Mutations in a minibinder designed against a divalent cation tolerance protein

The target was a divalent cation tolerance protein from Pseudonocardiaceae, and the sequence used may represent one domain of it.

Target sequence: MRAVSRWCFVQRRTLSLMVDHLSVTTTTPDRNSAAQLAASAVRAKLAATAQVHGPVANFFWHLGEEGQGEEWLAVFKTTSERYPELEAHLIAEHPWENPEVTAVTLAAGSAGYLAWIERATTPNAS

Starting sequence of the 65-residue binder: MIIKVDKNDIIKISKEDEKIVEFLKLSPFIKKIEYEGEEVVIKLDKYKELTFKALKKEFGVEIIR

Backbone model:
């Protein structure tokens, strides 16, 4: 009987709503701002980890003017469930009024690492 | 129109100058936009020179430091 069940390759395991894991990026005008956003987001359990990169060269159009400058990235690992609050936190604490806050889905990751992201972003782990 | 820039890279624009305020809101590189009474307080930072250039080009304003 179980052998036949294994042949139903779409055993309806509960398709529990799978949480997406996200890499979220913001940019800041200076390193200290990126570090402060990284620290506060992790402390609030809005991200499992946050890495500060920089300086990076940015080339852009600002109000129709071609510009370039050095900026810093903060990169966060979180879940789709936590992302709305992370986004709001980053915007509220950001040194810019309308900052870049964007996300990409992690198409894959090691199971232990992805599970850790979920655990580390669970609020009030009492 | 004359826009004065203070020592802290702050400019103030009448809230009735809606076209200028809405123009500035199009960019992710403005430090702060705050409404204070009849004025809008715009705080600038590292990309301020590009902002000044854009304001001169788009609206013909004069920037005084």
């Amino acid at each position: 009987m179980r052998a036949v069940s294994r042949w139903c390759f779409v055993q309806r395991r509960t398709l529990s709503l799978m949480v997406d894991h996200l890499s979220v990026t913001t940019t800041t005008p200076d390193r200290n701002s990126a570090a402060q956003l990284a620290a506060s987001a992790v402390r609030a359990k809005l991200a499992a980890t946050a890495q500060v990169h920089g300086p990076v060269a940015n080339f852009f159009w600002h109000l129709g003017e071609e510009g370039q400058g050095e900026e810093w990235l903060a990169v966060f690992k979180t879940t789709s469930e936590r992302y709305p609050e992370l986004e709001a936190h980053l915007i509220a604490e950001h040194p810019w009024e309308n900052p870049e806050v964007t996300a990409v889905t992690l198409a894959a990751g090691s199971a232990g690492y992805l599970a850790w992201i979920e655990r580390a972003t669970t609020p009030n782990a009492s | 129109m004359i826009i004065k820039v203070d020592k802290n890279d702050i400019i103030k624009i009448s809230k009735e100058d809606e076209k200028i305020v809405e123009f500035l809101k199009l960019s992710p590189f403005i430090k702060k936009i705050e409404y204070e009474g009849e004025e809008v307080v715009i705080k600038l930072d590292k990309y301020k020179e590009l902002t000044f250039k854009a304001l001169k080009k788009e609206f013909g304003v004069e920037i005084i430091r």

The site comprised the target's strands between Asn58 and Trp72, the turn carrying Leu63, a helix bearing Ile91, the loop from His94 to Glu100, and Pro29. It offered aromatic surfaces, acidic side chains and exposed backbone. All structures and binding changes described here came from computational modelling, and none was measured. Each mutant was built on and compared with the best design so far, termed the reference, which was initially the starting binder.

The mutations K46R and K53R together pushed predicted binding downward. In the reference, binder Lys46 packed on target Pro29 and hydrogen-bonded to the backbone of Pro29 and Glu70, while Lys53 in the binder's second helix formed a salt bridge with target Glu65. Arginine preserved the charges but has a bulkier tip. The mutant could not be placed reliably, so its contacts offered no explanation.

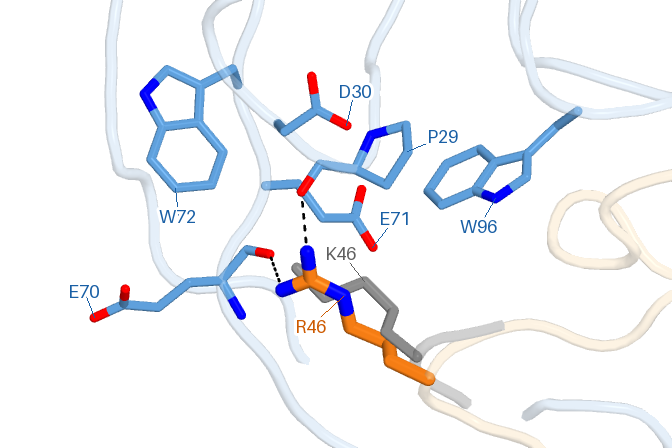
Binder mutation K46R near target Pro29, Glu70 and Trp96, with the old side chain in gray, the new one in orange and target residues in blue. In every panel, a dashed line is a polar contact in that particular model; the description keeps to bonds found in a majority of the models.

Edited by F29Y, the binder was predicted to bind about as strongly as before. Binder Phe29, in a loop, lay against target Phe60, His62 and Trp96. Tyrosine retained this packing, and its hydroxyl added a hydrogen bond to target Asn58. That bond may only have repaid the cost of taking the hydroxyl out of water. The reference was kept.

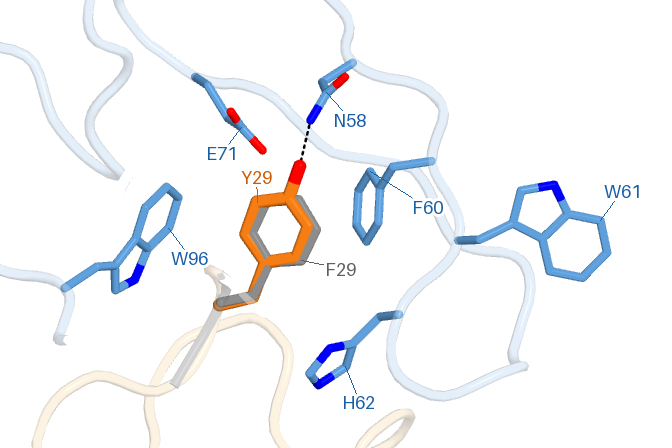
Binder mutation F29Y among target Asn58, Phe60, His62 and Trp96.

With P28Y and K57Q present, the binder's modelled hold on the target loosened. Binder Pro28 had only grazed target Trp96, Asn98 and Pro99, and Lys57 in the second helix had paired with target Glu65. The mutations removed a backbone constraint and a positive charge, either of which could have mattered, but no dependable complex was obtained.

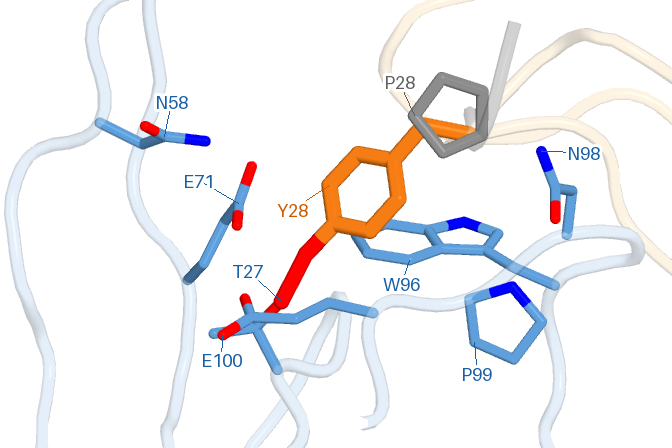
Binder mutation P28Y near target Trp96, Asn98 and Pro99.

Predicted affinity for the P28H and A54I mutant was severely compromised. Binder Ala54, in the second helix, had packed on target Leu63, where a branched isoleucine might have been crowded. The loop proline was also replaced again. The binding geometry was uncertain, and the two effects could not be separated.

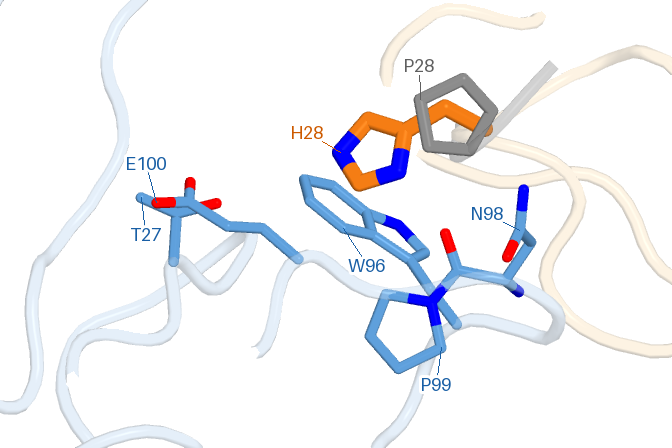
Binder mutation P28H near target Trp96, Asn98 and Pro99.

L26S gave a predicted improvement over the reference. Leu26, in the binder's first helix, had made only marginal contact with target Leu63, whereas Ser26 formed a backbone hydrogen bond with target Asn98. Binder Lys25 now packed on target Glu97, and binder Lys32 exchanged its salt bridge with Glu97 for hydrogen bonds to the backbone of target Ile91 and His94. The smaller residue probably let this region settle against the target's loop. This mutant became the reference.

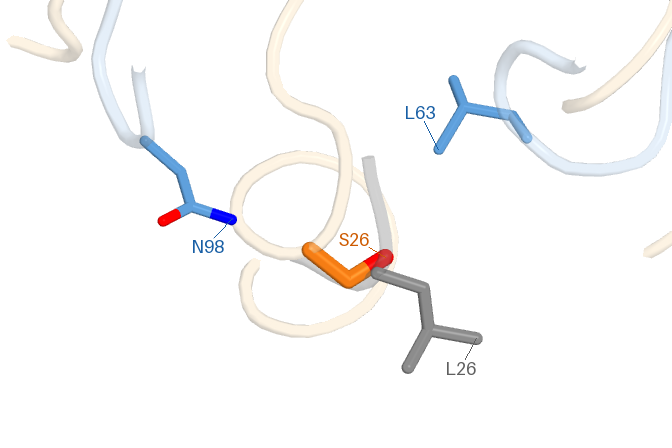
Binder mutation L26S near target Leu63 and Asn98.

S27V combined with D45V drove predicted binding sharply downward. Both were polar loop residues of the binder: Ser27 had hydrogen-bonded to target His62 and packed on Leu63, and Asp45 had hydrogen-bonded to target Trp96. A valine side chain can make neither bond, a plausible cause of the loss, although the mutant's position on the target was unresolved.

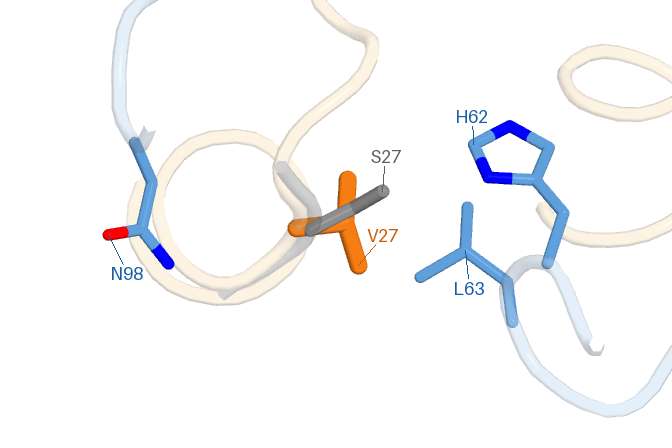
Binder mutation S27V near target His62, Leu63 and Asn98.

Carrying L24F and F29L, the binder was expected to bind less strongly. Leu24 in its first helix had brushed target Leu63, and phenylalanine found no consistent contact. Binder Leu29 still reached target Phe60, His62 and Trp96, though without an aromatic ring. Binder Ala31 was not yet involved in any mutation, but elsewhere Lys32 lost its bonds to target Ile91 and His94, and Lys25 left target Glu97. New contacts from binder Lys31 and Ile33 to Glu97, and Thr51 to target Leu63, apparently did not compensate.

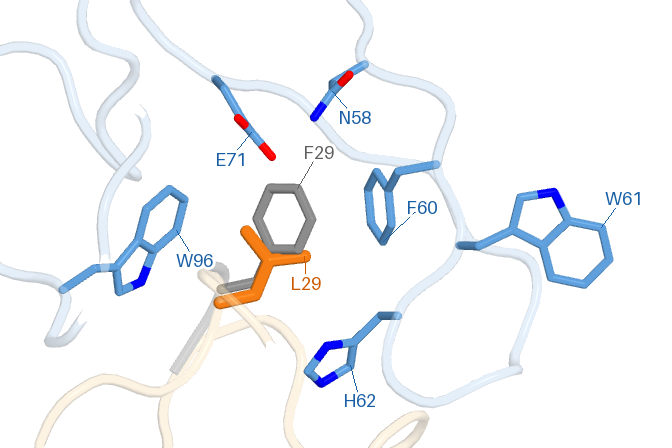
Binder mutation F29L among target Phe60, His62 and Trp96.

When F23W and K31A were introduced, the predicted hold tightened greatly. Trp23, in the binder's first helix, packed on target Leu63 as phenylalanine had, and binder residue 31 remained at the fringe of target Pro95, Trp96 and Glu97. Binder Lys32 and Ile33 gained packing on Glu97, while Lys32 lost a bond to the Trp96 backbone. The larger ring may have covered Leu63 better, or removing a little-used lysine may have helped the loop settle. Neither mutation was tested alone, and both were carried forward.

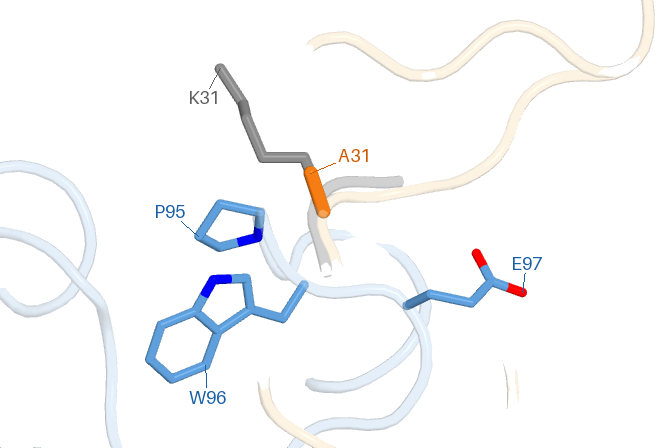
Binder mutation K31A beside target Pro95, Trp96 and Glu97.

Modelled affinity was compromised in the mutant with L24F and K46I. Binder Phe24 again made no stable contact. Binder Ile46 packed on target Pro29 and Trp96 but lacked the amino group with which lysine had bonded to the backbone of target Pro29 and Glu70. Binder Ser26 also lost its bond to target Asn98. The added nonpolar contact seemed a poor exchange, although either mutation could have caused the decline.

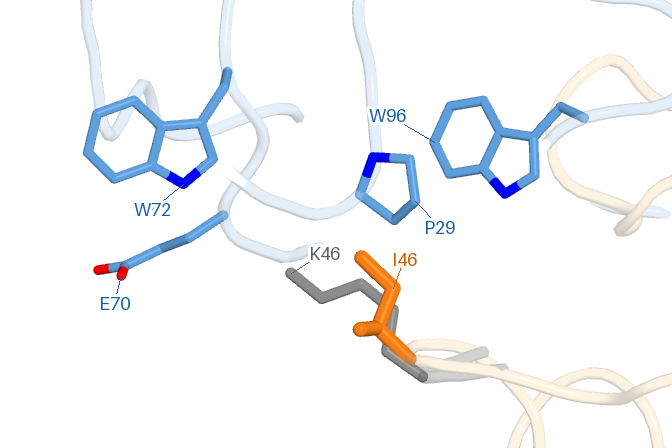
Binder mutation K46I near target Pro29, Glu70 and Trp96.

I33K produced a predicted decline from the reference. Binder Ile33, in a loop, had packed on target Glu97 and bonded to it through the backbone. Lysine kept the backbone bond and replaced the packing with a salt bridge. An exposed ion pair competes with water, and here it appeared to be worth less than a compact nonpolar side chain.

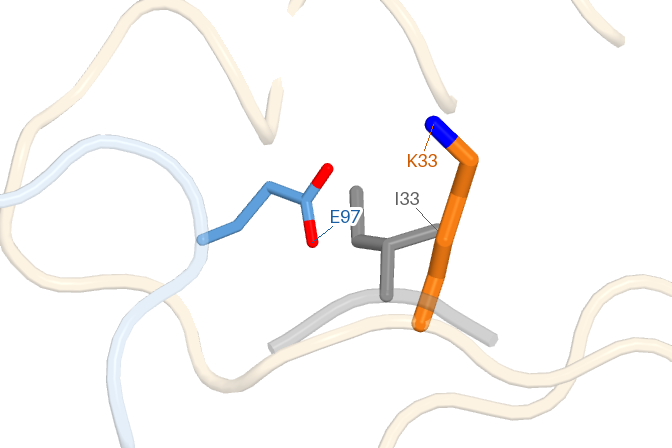
Binder mutation I33K beside target Glu97.

F29S moved predicted binding downward. Binder Ser29 touched target Trp96 but no longer reached Phe60 or His62, and the bond between binder Ser26 and target Asn98 disappeared. Given that tyrosine had been tolerated, the result suggested that this aromatic patch needed a large side chain to fill it.

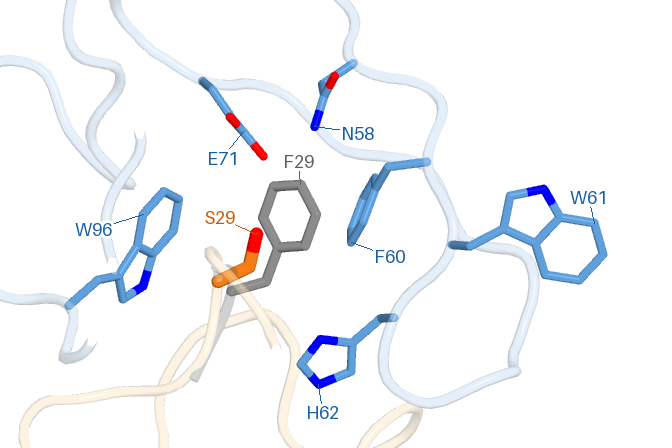
Binder mutation F29S among target Phe60, His62 and Trp96.

After the mutations K25R and A54G, the binder was predicted to bind more strongly. In its first helix, Lys25 had merely packed on target Glu97, whereas Arg25 formed a salt bridge with it and a backbone hydrogen bond with target Asn98. Binder Gly54 gave up most of alanine's contact with target Leu63, and binder Thr51 packed there instead. Arginine's long, charged side chain suited the acidic loop, but its contribution was not isolated from that of glycine. This mutant became the reference.

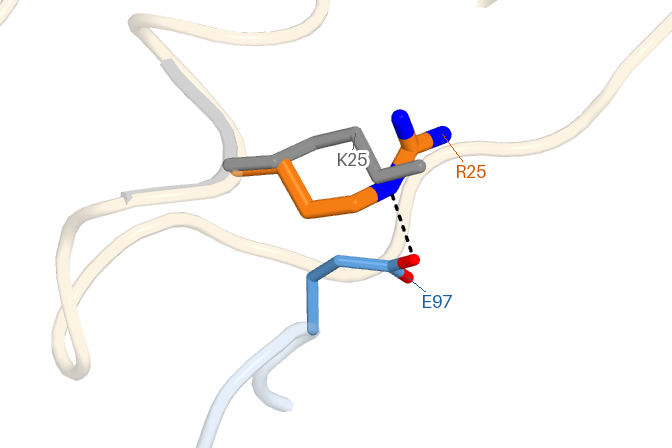
Binder mutation K25R beside target Glu97.

With K32Q in place, the modelled hold loosened markedly. In the reference, binder Lys32 hydrogen-bonded to the backbone of target Ile91, His94 and Trp96, made a backbone-to-backbone bond with Pro95, and packed on Glu97. Glutamine retained much of this but lost Ile91 and Glu97, packing on Pro95 and Trp96 instead. Carbonyls near the end of a helix favor a positive group, which the shorter, neutral amide probably could not replace.

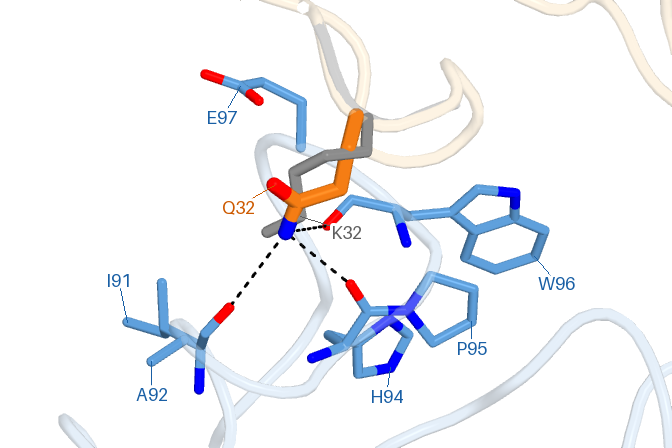
Binder mutation K32Q near target Ile91, His94, Pro95, Trp96 and Glu97.

Predicted affinity was reduced for W23Y together with I30V. Binder Tyr23 still packed on target Leu63 and added a hydrogen bond to its backbone. Binder Val30 preserved the loop's backbone pairing with target Glu97, while binder Leu50 lost contact with target Glu65. Both side chains had become smaller, but the contacts did not clearly explain the result.

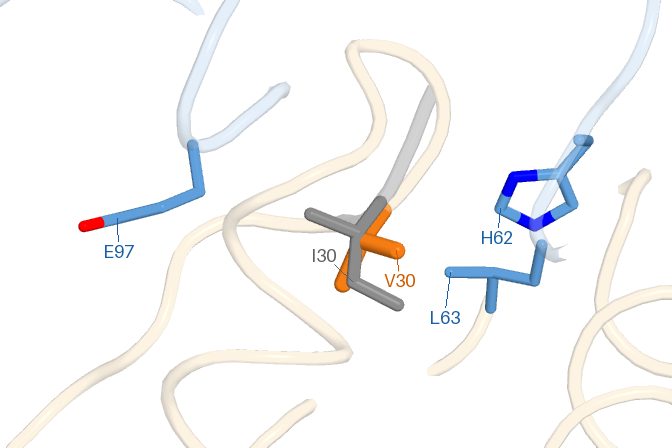
Binder mutation I30V near target His62, Leu63 and Glu97.

The pair I33L and D45L was computed to fall below the reference. Binder Leu33 reproduced isoleucine's contacts with target Glu97. Binder Leu45 packed on target Pro95 but could not replace aspartate's hydrogen bond to Trp96. Binder Tyr47 also lost its packing on target Trp96, and binder Arg25 and Lys32 lost contacts with target Asn98 and Glu97, respectively. The missing aspartate was the likelier cause, though it was not tested separately.

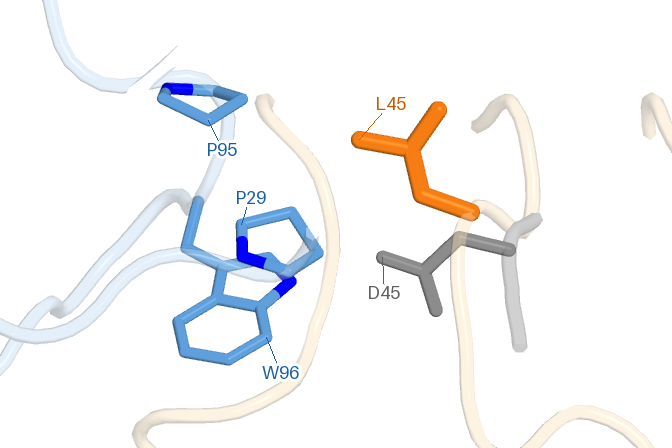
Binder mutation D45L near target Pro29, Pro95 and Trp96.

K32W sent predicted binding steeply downward. Binder Trp32 lost all of lysine's bonds to the target backbone and only skimmed Glu97. A new backbone bond between binder Ala31 and target Glu97 did not make up the deficit. As with glutamine, the inference was that this site called for a slender side chain ending in a positive charge.

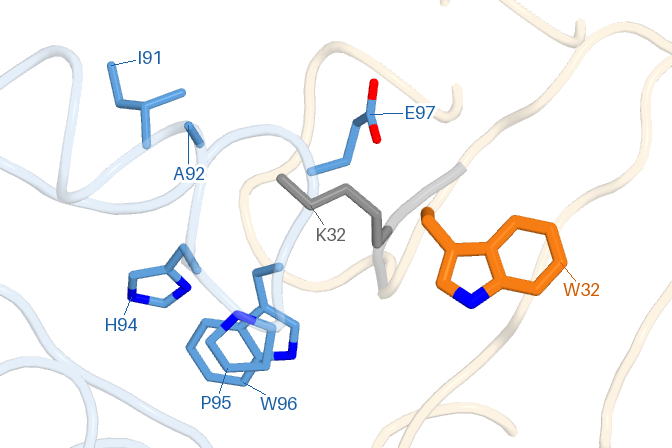
Binder mutation K32W near target Ile91, His94, Pro95, Trp96 and Glu97.

Edited by W23Y and Y47K, the binder was expected to bind far less strongly. Binder Tyr23 contacted target Leu63 as it had earlier. Tyr47, in a binder loop, had spread across target Phe60, Gly69, Glu71 and Trp96 and hydrogen-bonded to Glu71. Lysine formed a salt bridge with Glu71 but packed only on Phe60, and the neighboring binder residues Asp45 and Lys46 lost contacts with target Trp96 and Pro29, respectively. Since the other W23Y mutant had declined less, removal of the ring at position 47 probably contributed substantially.

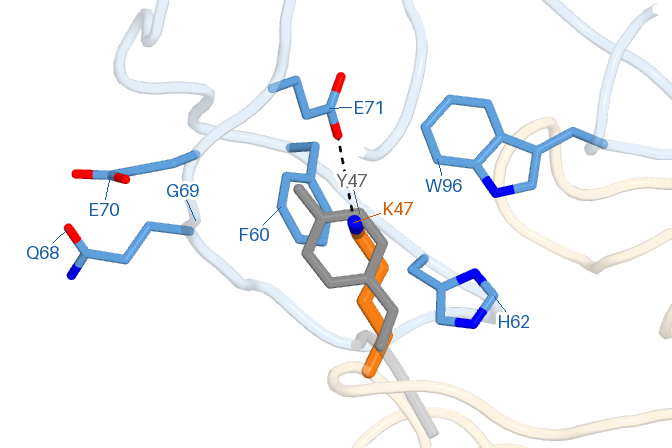
Binder mutation Y47K near target Phe60, Gly69, Glu71 and Trp96.

With L24I present, the predicted hold became much looser. Both side chains at this binder position made only slight contact with target Leu63, so direct contacts did not account for the change. Binder Arg25 lost its bond to target Asn98, and binder Lys32 its packing on target Glu97. Leucine may have helped position the first helix in a way that neither isoleucine nor, in the earlier pairs, phenylalanine could.

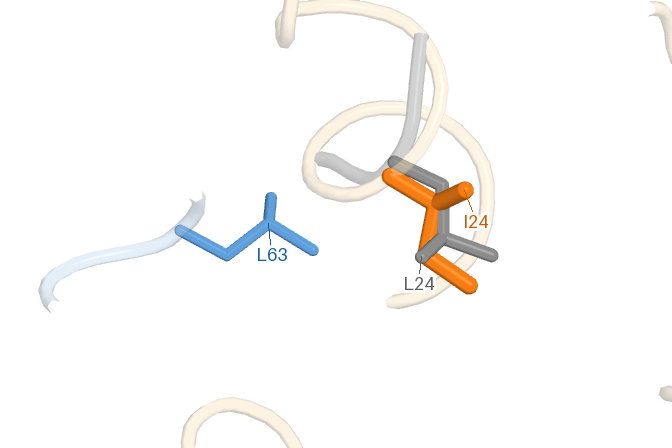
Binder mutation L24I near target Leu63.

Computed affinity for I33A combined with K46R was heavily compromised. Binder Ala33 kept the backbone bond to target Glu97 but lost the packing. Binder Arg46 kept the bonds to the backbone of target Pro29 and Glu70 but no longer packed on Pro29. Binder Arg25, Lys32 and Leu50 also lost contacts with target Asn98, Glu97 and Glu65, respectively. Preserving hydrogen bonds at the mutated positions thus seemed insufficient without the accompanying packing.

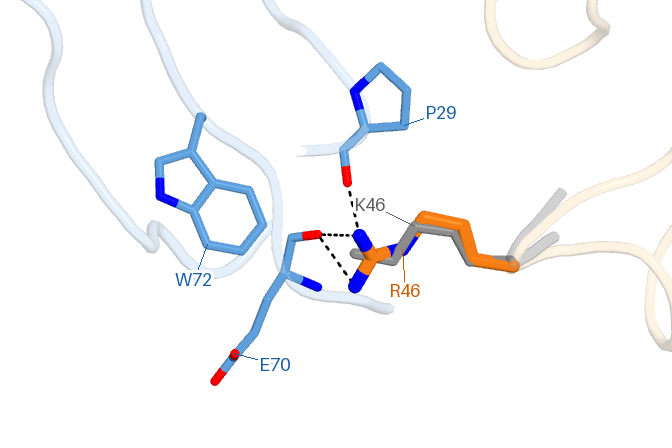
Binder mutation K46R near target Pro29, Glu70 and Trp72.

The best design overall carried F23W, K25R, L26S, K31A and A54G. It was predicted to bind far more strongly than the starting binder, and its interface was modelled with confidence.

Final sequence: MIIKVDKNDIIKISKEDEKIVEWLRSSPFIAKIEYEGEEVVIKLDKYKELTFKGLKKEFGVEIIR

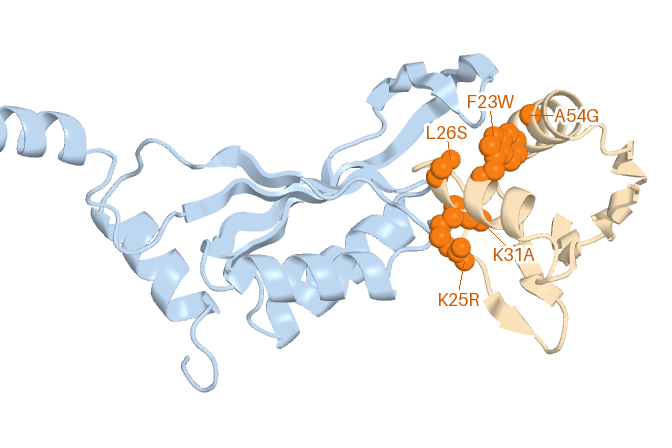
The final complex, with the target in pale blue, the binder in pale orange and side chains differing from the start as orange spheres.

The predictions favored a binder that covered the target's aromatic patch around Phe60, His62 and Trp96 with rings: phenylalanine or tyrosine at binder position 29 and tyrosine at 47. Along the target's loop, they favored lysine at binder position 32 for the backbone from Ile91 to Trp96, isoleucine at 33 against Glu97, and a small serine at 26 near Asn98. Tryptophan at 23 against target Leu63 and arginine at 25 against target Glu97 were favored within paired mutations, accompanied by alanine at 31 and glycine at 54, respectively.

On less direct evidence, the predictions supported retaining binder Ser27, Asp45 and Lys46 for hydrogen bonding, Pro28 in the loop, and Lys53 and Lys57 facing target Glu65. They disfavored replacing binder Lys32, shrinking the aromatic residues, substituting nonpolar side chains for hydrogen-bonding ones, trading packing for a salt bridge, and altering binder Leu24 despite its slight contact with the target.